Designing a nanobody against glycine cleavage system H protein

The surface this nanobody covers on glycine cleavage system H protein consists mostly of strands, where glutamates lie among hydrophobic and polar side chains, together with some helix and loop residues. Nothing here is measured: structures and outcomes alike come from computational prediction.

Target sequence: MTKSAEELTFLDNIHYYKEHTWAMVEGNQLKIGITDFAQDNLGNIIFVELPNAGESFDKGEEFGQAESAKTVSALYMPISGEIIDVNNQLEDAPQNVNEDPYGTGWMIIVKPNNISEVSELLTKEEYINLINQ

Starting nanobody: QVQLQESGGGLVQAGGSLRLSCAASGSISNINAMGWYRQAPGKQRELVAAIRSRGGTYYANSVKGRFTISRDNAANTVYLQMNSLKPEDTAVYYCNVIRFIGFLNKDDYWGQGTQVTVSS

Predicted starting complex, target first:
Amino acid sequence: MTKSAEELTFLDNIHYYKEHTWAMVEGNQLKIGITDFAQDNLGNIIFVELPNAGESFDKGEEFGQAESAKTVSALYMPISGEIIDVNNQLEDAPQNVNEDPYGTGWMIIVKPNNISEVSELLTKEEYINLINQ
Amino acid sequence: QVQLQESGGGLVQAGGSLRLSCAASGSISNINAMGWYRQAPGKQRELVAAIRSRGGTYYANSVKGRFTISRDNAANTVYLQMNSLKPEDTAVYYCNVIRFIGFLNKDDYWGQGTQVTVSS
């Protein structure tokens, strides 16, 4: 049984996307991962496929995939940009996504094409309202 | 929609090899992932191996080092090379094709299954 929103963790100072990725602004770059809601719905993650540094993606485009024992899901760009780093520790420890989705479970670092796209992303309250629908 | 045709199953002695094939046809644009599941009698269907359009692979722990998945994107065909087969690998093997339409939202297509039987 998946957790209710009260049982899940959400951070105030990050941005959320309707396809359940989060974006944390770090200087002029963005750190990206999937939300606590997303990891809870996937279940125990056994594999994460991430892009290579130097690849570019549009907002809403699939950048990778996450697999659990029962299902697989695409992972979606919350903002347009170029991949500048990926979390290679997820190759050996994909469970970090379940255990610490906002910390050690981070997935990619992105140089945004246009940082103003961040204003289109959801606040914590808007995201919680989305997942409660 | 998408039609899947598996082949390559059969009866083999323990330690032997088989190669499964699955060809996808029909409305095959935007196929994101292809893979193999298996189901033994009385058990739930389990993921065996998967390969993505970008080439990333996954293997269940029970088959790592023995099975190899590969994909011919031009032919929309996925292969499972099964070496060092064990009686525990006996199952119906199903090809699966996934088209993603959003987070946890996907169209799944399944083949009819091909029997693999490994005798001791």

Numbering runs sequentially along each chain, not by an antibody scheme. Residues belong to the binder unless marked as the target's. Each candidate is built on, and compared with, the working design, the best so far.

1. In the CDR3 loop, F100 rests against target Q65, V72, S73 and A74, while the G102 backbone hydrogen-bonds to target Y76. Does F100I with G102V hurt binding? Prediction: Yes, it hurts. No reliable pose emerges, and the starting design stays. Losing the ring or crowding the glycine position could be responsible.

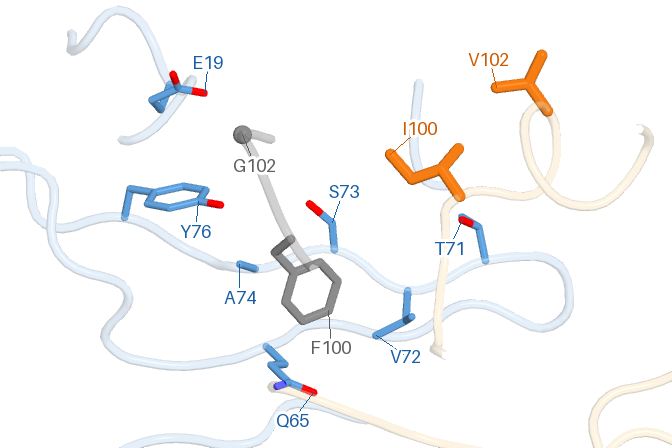
F100I and G102V laid onto the earlier pose near target Q65, V72 and Y76, with old side chains gray, new ones orange and target residues blue. Each close-up shows one of several predicted models, with close polar atoms joined by dashes; a bond that most other predictions lack is treated as absent in the text.

2. Y58 in CDR2 leans on target F47. F103 in CDR3 nestles among target H20, A38, L42 and S73, its backbone bonded to target E19. With Y58W and F103I, does the binder hold on any differently? Prediction: Yes, it loses hold. Its placement is uncertain, so contacts cannot tell us which substitution is at fault.

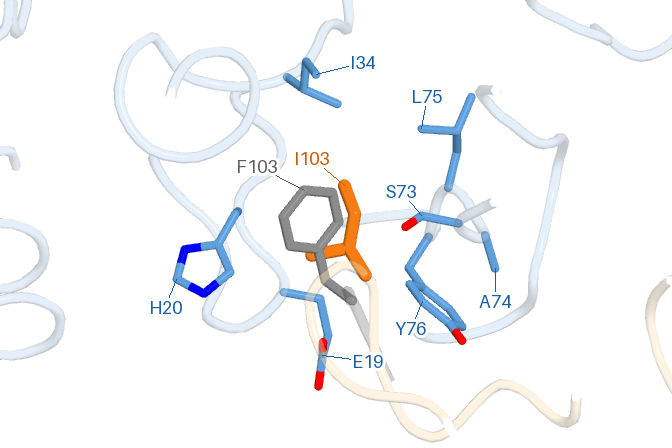
F103I with target E19, H20, S73 and Y76.

3. A33 in CDR1 only grazes target Q65, as I101 in CDR3 does target Y76. Would A33R with I101L make the binder better? Prediction: Probably, yes, by a wide margin, and both enter the working design. R33 forms a salt bridge with target E67, hydrogen-bonds to target Q65 and lies against target V72, while L101 remains peripheral. Y37 and R54 gain polar contacts, and R52 and G56 lose some. A long, positive side chain reaching an acidic patch is the likely benefit, though A33R is not tested alone.

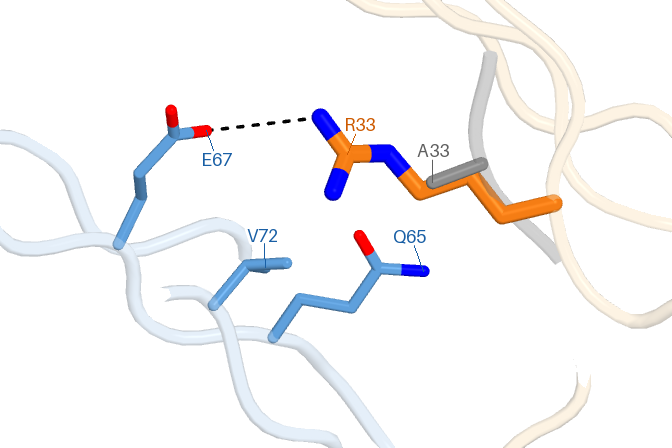
A33R with target Q65, E67 and V72.

4. G56 in CDR2 now just brushes target E49. Does G56S strengthen the hold? Prediction: No, binding stays roughly where it was. S56 hydrogen-bonds to target E49 and R52 gains a salt bridge with target E62, but such bonds may only repay the cost of displacing water. The working design keeps G56.

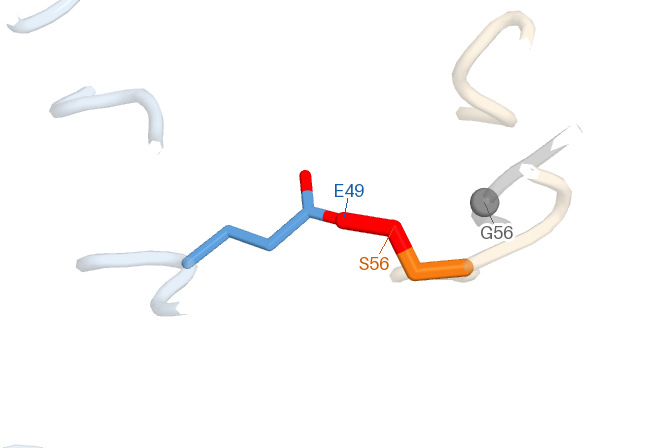
G56S beside target E49.

5. Y58 touches target F47, and F100 now covers target E62, Q65, V72, S73 and A74. Do Y58H and F100E make a better or a worse binder? Prediction: A far worse binder. No dependable pose is found. A negative charge replacing a ring near target E62 is a plausible cause, although Y58H may contribute.

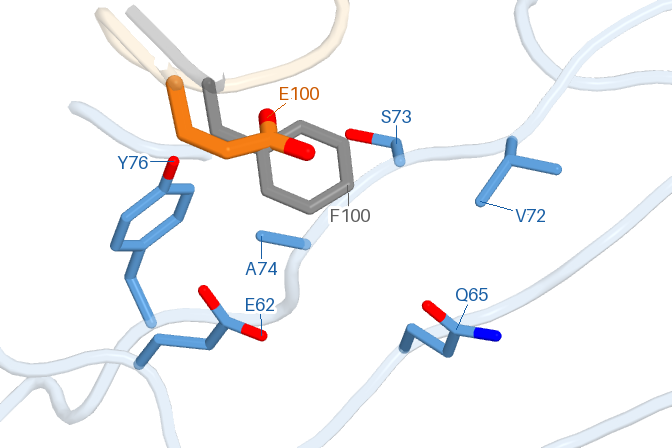
F100E with target E62, Q65, V72 and A74.

6. R52 in CDR2 lies along target E49 and Q65, forming a salt bridge with the former, while D108 in CDR3 has no lasting target contact. Does R52Y with D108S hurt binding? Prediction: No, it helps greatly, and both are carried forward. Y52 spreads across target F47, E49, Q65 and E67, hydrogen-bonding to the last. R54 settles against target E49 and P51, and the G55 backbone bonds to target E49, though R33, Y37 and R54 lose polar contacts. The ring probably fits these strands better. Removing a negative charge with D108S may also help against an acidic target.

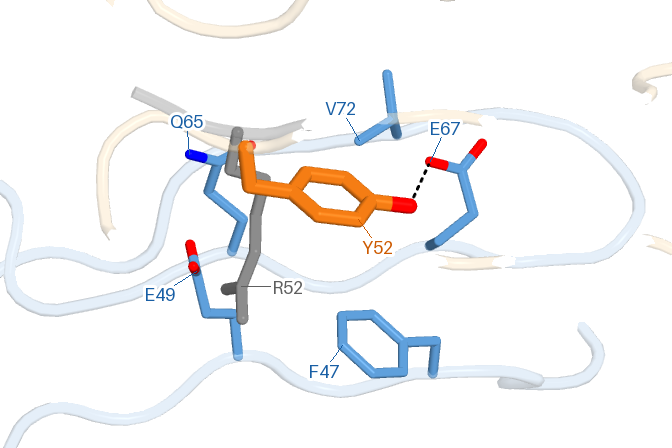
R52Y with target F47, E49, Q65 and E67, the old binder laid onto the new pose.

7. S53 in CDR2 hydrogen-bonds to target Q65. If we swap in S53G, does the binder hold on any differently? Prediction: Yes, it holds on better, and G53 joins the working design. A backbone hydrogen bond to target E49 replaces the serine's contact. Having no side chain, glycine may let the loop lie more comfortably along the strand.

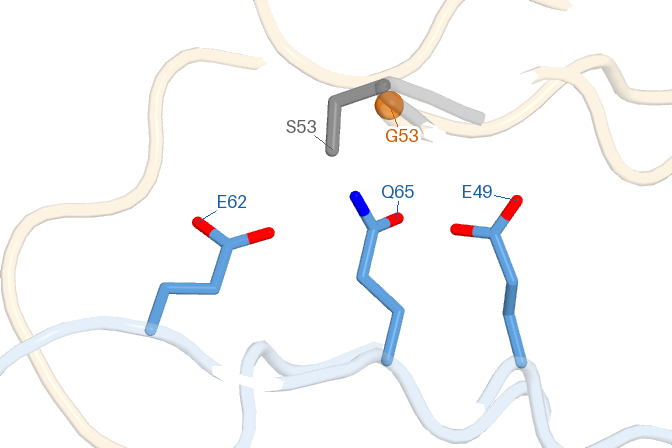
S53G with target E49, E62 and Q65.

8. G53 meets target E49 through its backbone. Would G53L make the binder better? Prediction: Probably not; it looks worse. L53 finds no stable partner, R54 loses its backbone bond and packing with target E49, and N32 loses its backbone bond to target Q65. Bulk here seems to unseat the neighboring residues, so glycine stays.

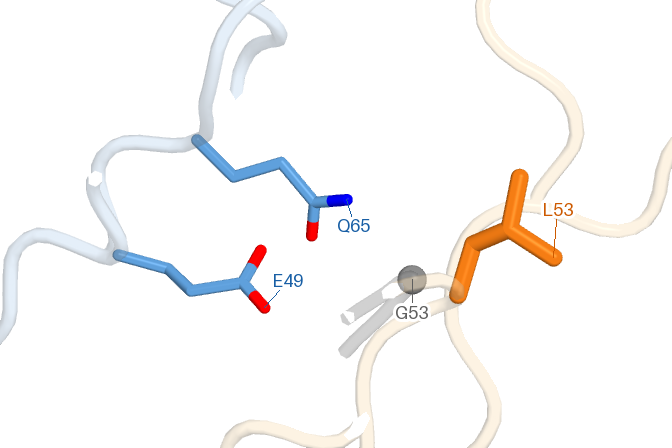
G53L with target E49 and Q65.

9. F103 sits among target H20, A38, L42 and S73, while K106 in CDR3 hydrogen-bonds to target T71 and touches target V72. Does F103T with K106S strengthen the hold? Prediction: No, binding gets much weaker. T103 hydrogen-bonds to target E19 and contacts target H20 and Y76, but no longer reaches the helix. S106 only skims target V72, and G102 loses its bond to target Y76. The new polar contacts apparently cannot replace what the two larger side chains supply.

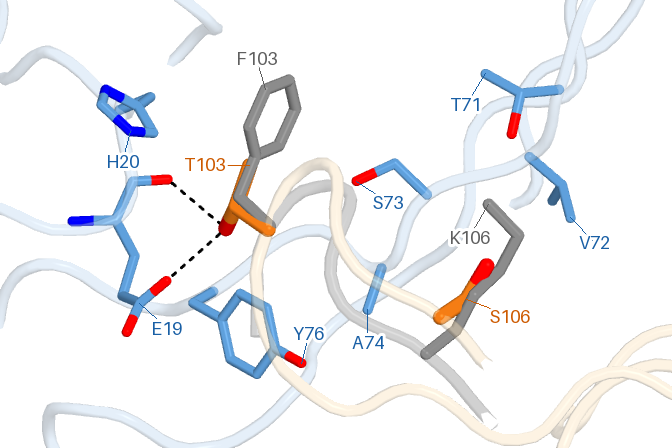
F103T and K106S with target E19, H20, T71, V72 and Y76.

10. F100 lies over target Q65, V72, S73 and A74, and L101 has only glancing contact with target Y76. Do F100R and L101Y make a better or a worse binder? Prediction: A much worse binder. R100 keeps those neighbors, adding a salt bridge with target E62 and a hydrogen bond to target Q65, while Y101 makes no consistent contact. However, R33, G53 and framework residue L47 all lose contacts, suggesting that the local gains disturb the wider fit.

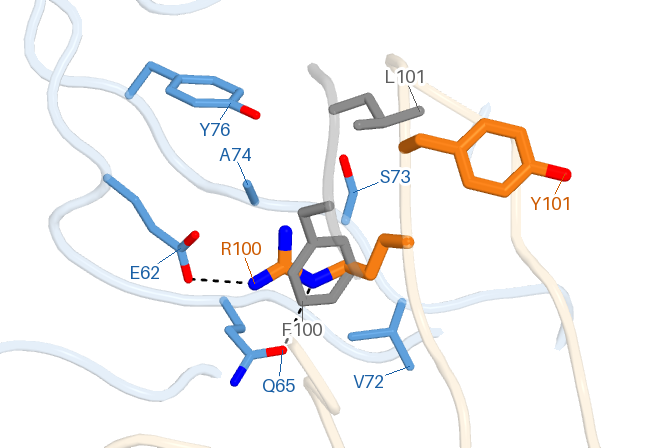
F100R and L101Y with target E62, Q65, V72 and Y76.

11. The working design retains F100 against target Q65, V72, S73 and A74. Does F100Y alone hurt binding? Prediction: Yes, it hurts. Y100 preserves that packing, reaches target E62 and hydrogen-bonds to target Q65. Yet the backbone bonds from N32 and G53 disappear, and L47 parts from target E67. Even an added hydroxyl may shift how the binder sits.

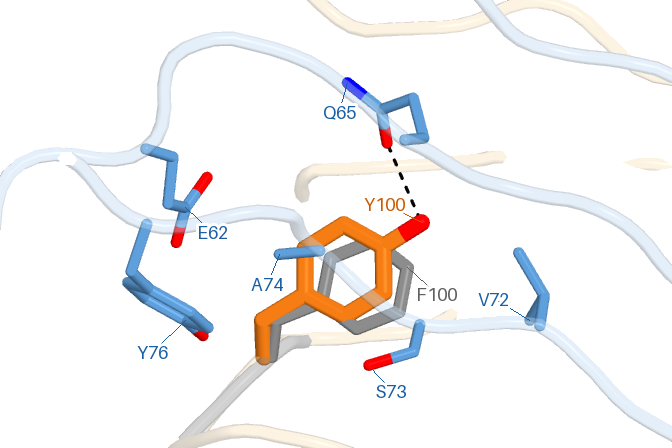
F100Y with target E62, Q65, V72 and A74.

12. N32 in CDR1 makes a backbone hydrogen bond to target Q65, and Y52 spans target F47, E49, Q65 and E67. With N32R and Y52L, does the binder hold on any differently? Prediction: Yes, it loses much of its hold. R32 forms a salt bridge with target E62 in place of the backbone bond, L52 misses target E67, and G53 loses its bond to target E49. The absent tyrosine ring and hydroxyl may matter, but the two effects cannot be separated.

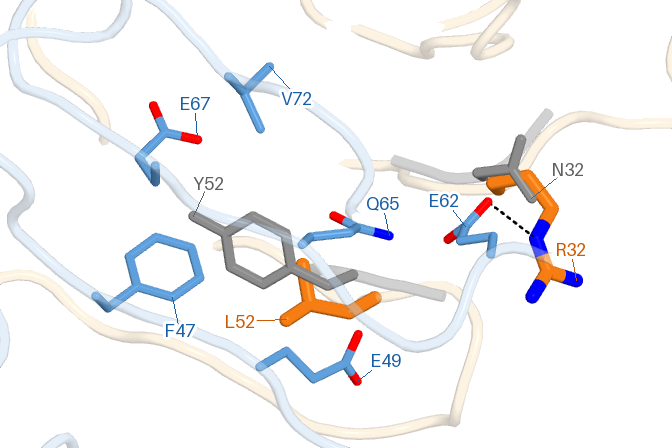
Y52L and N32R with target F47, E49, E62, Q65 and E67.

13. N32 still bonds to target Q65 through its backbone. Would N32D make the binder better? Prediction: Probably not; it looks unchanged, and N32 stays. D32 keeps the backbone bond, which may explain the tolerance. Its charge lies near target E62, and the G53 bond to target E49 is lost. The contacts do not explain why these bring no evident penalty.

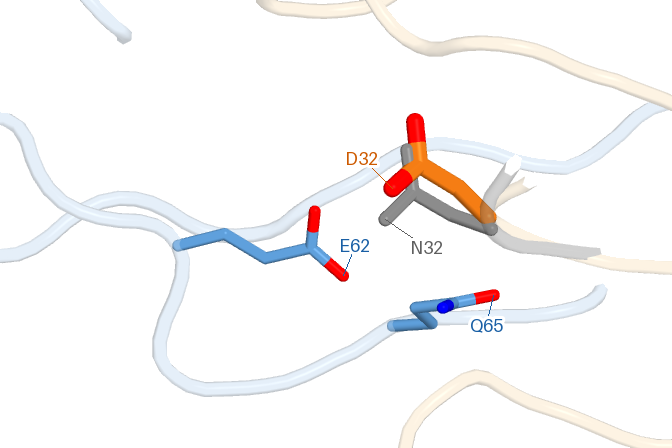
N32D with target E62 and Q65.

14. L101 grazes target Y76, while F103 contacts target H20, A38, L42 and S73 and bonds through its backbone to target E19. Does L101I with F103R strengthen the hold? Prediction: No, binding gets far weaker. I101 has no steady partner, R103 rests only against target E19, and L104 leaves target N41. Other contacts shift both ways. Since position 101 is peripheral with either side chain, losing the phenylalanine is the likelier cause.

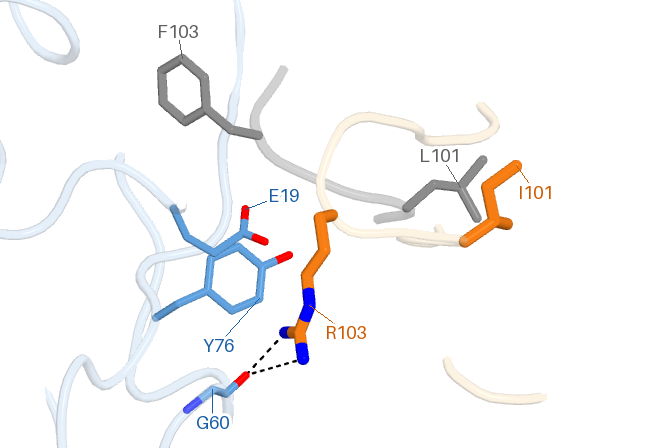
F103R and L101I with target E19, G60 and Y76, the old binder laid onto the new pose.

15. Y52 covers target F47, E49, Q65 and E67, and F103 sits among target H20, A38, L42 and S73. Do Y52E and F103N make a better or a worse binder? Prediction: A far worse binder, with no trustworthy pose. Glutamate would probably be repelled by target E49 and E67, and asparagine is likely too small and polar to replace the ring.

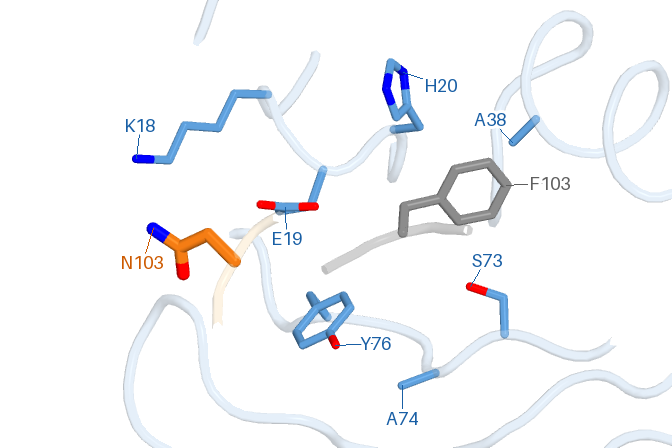
F103N laid onto the earlier pose near target E19, H20, A38 and S73.

The best design overall is candidate 7, carrying A33R, R52Y, S53G, I101L and D108S. It is predicted to bind far better than the starting nanobody, with a confidently modelled interface.

Final sequence: QVQLQESGGGLVQAGGSLRLSCAASGSISNINRMGWYRQAPGKQRELVAAIYGRGGTYYANSVKGRFTISRDNAANTVYLQMNSLKPEDTAVYYCNVIRFLGFLNKDSYWGQGTQVTVSS

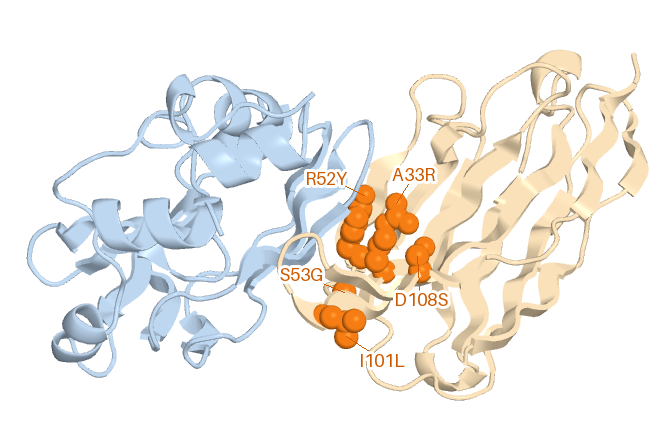
The whole final complex, with the target pale blue, the binder pale orange and side chains that differ from the start as orange spheres.

The predictions favor aromatic side chains at the heart of this interface: tyrosine at binder position 52, reaching from target F47 to target E67; phenylalanine at 100, over target Q65 and V72 to A74; and phenylalanine at 103, against target H20, A38 and L42. Only position 100 is tested alone, so the others rest on paired substitutions and their contacts.

Around these rings, the favored design places arginines at 33 and 54 opposite target E67 and E55, and glycine at 53, where the CDR2 backbone gathers around target E49. Y58 covers target I46 and F47, L104 meets target N41, L42 and S73, and K106 reaches target T71 and V72.

The predictions argue against bulk at 53, a hydroxyl on the ring at 100, and candidates that trade the central rings for smaller or charged side chains. They also give no reason to chase an extra hydrogen bond or salt bridge at the expense of the surrounding fit.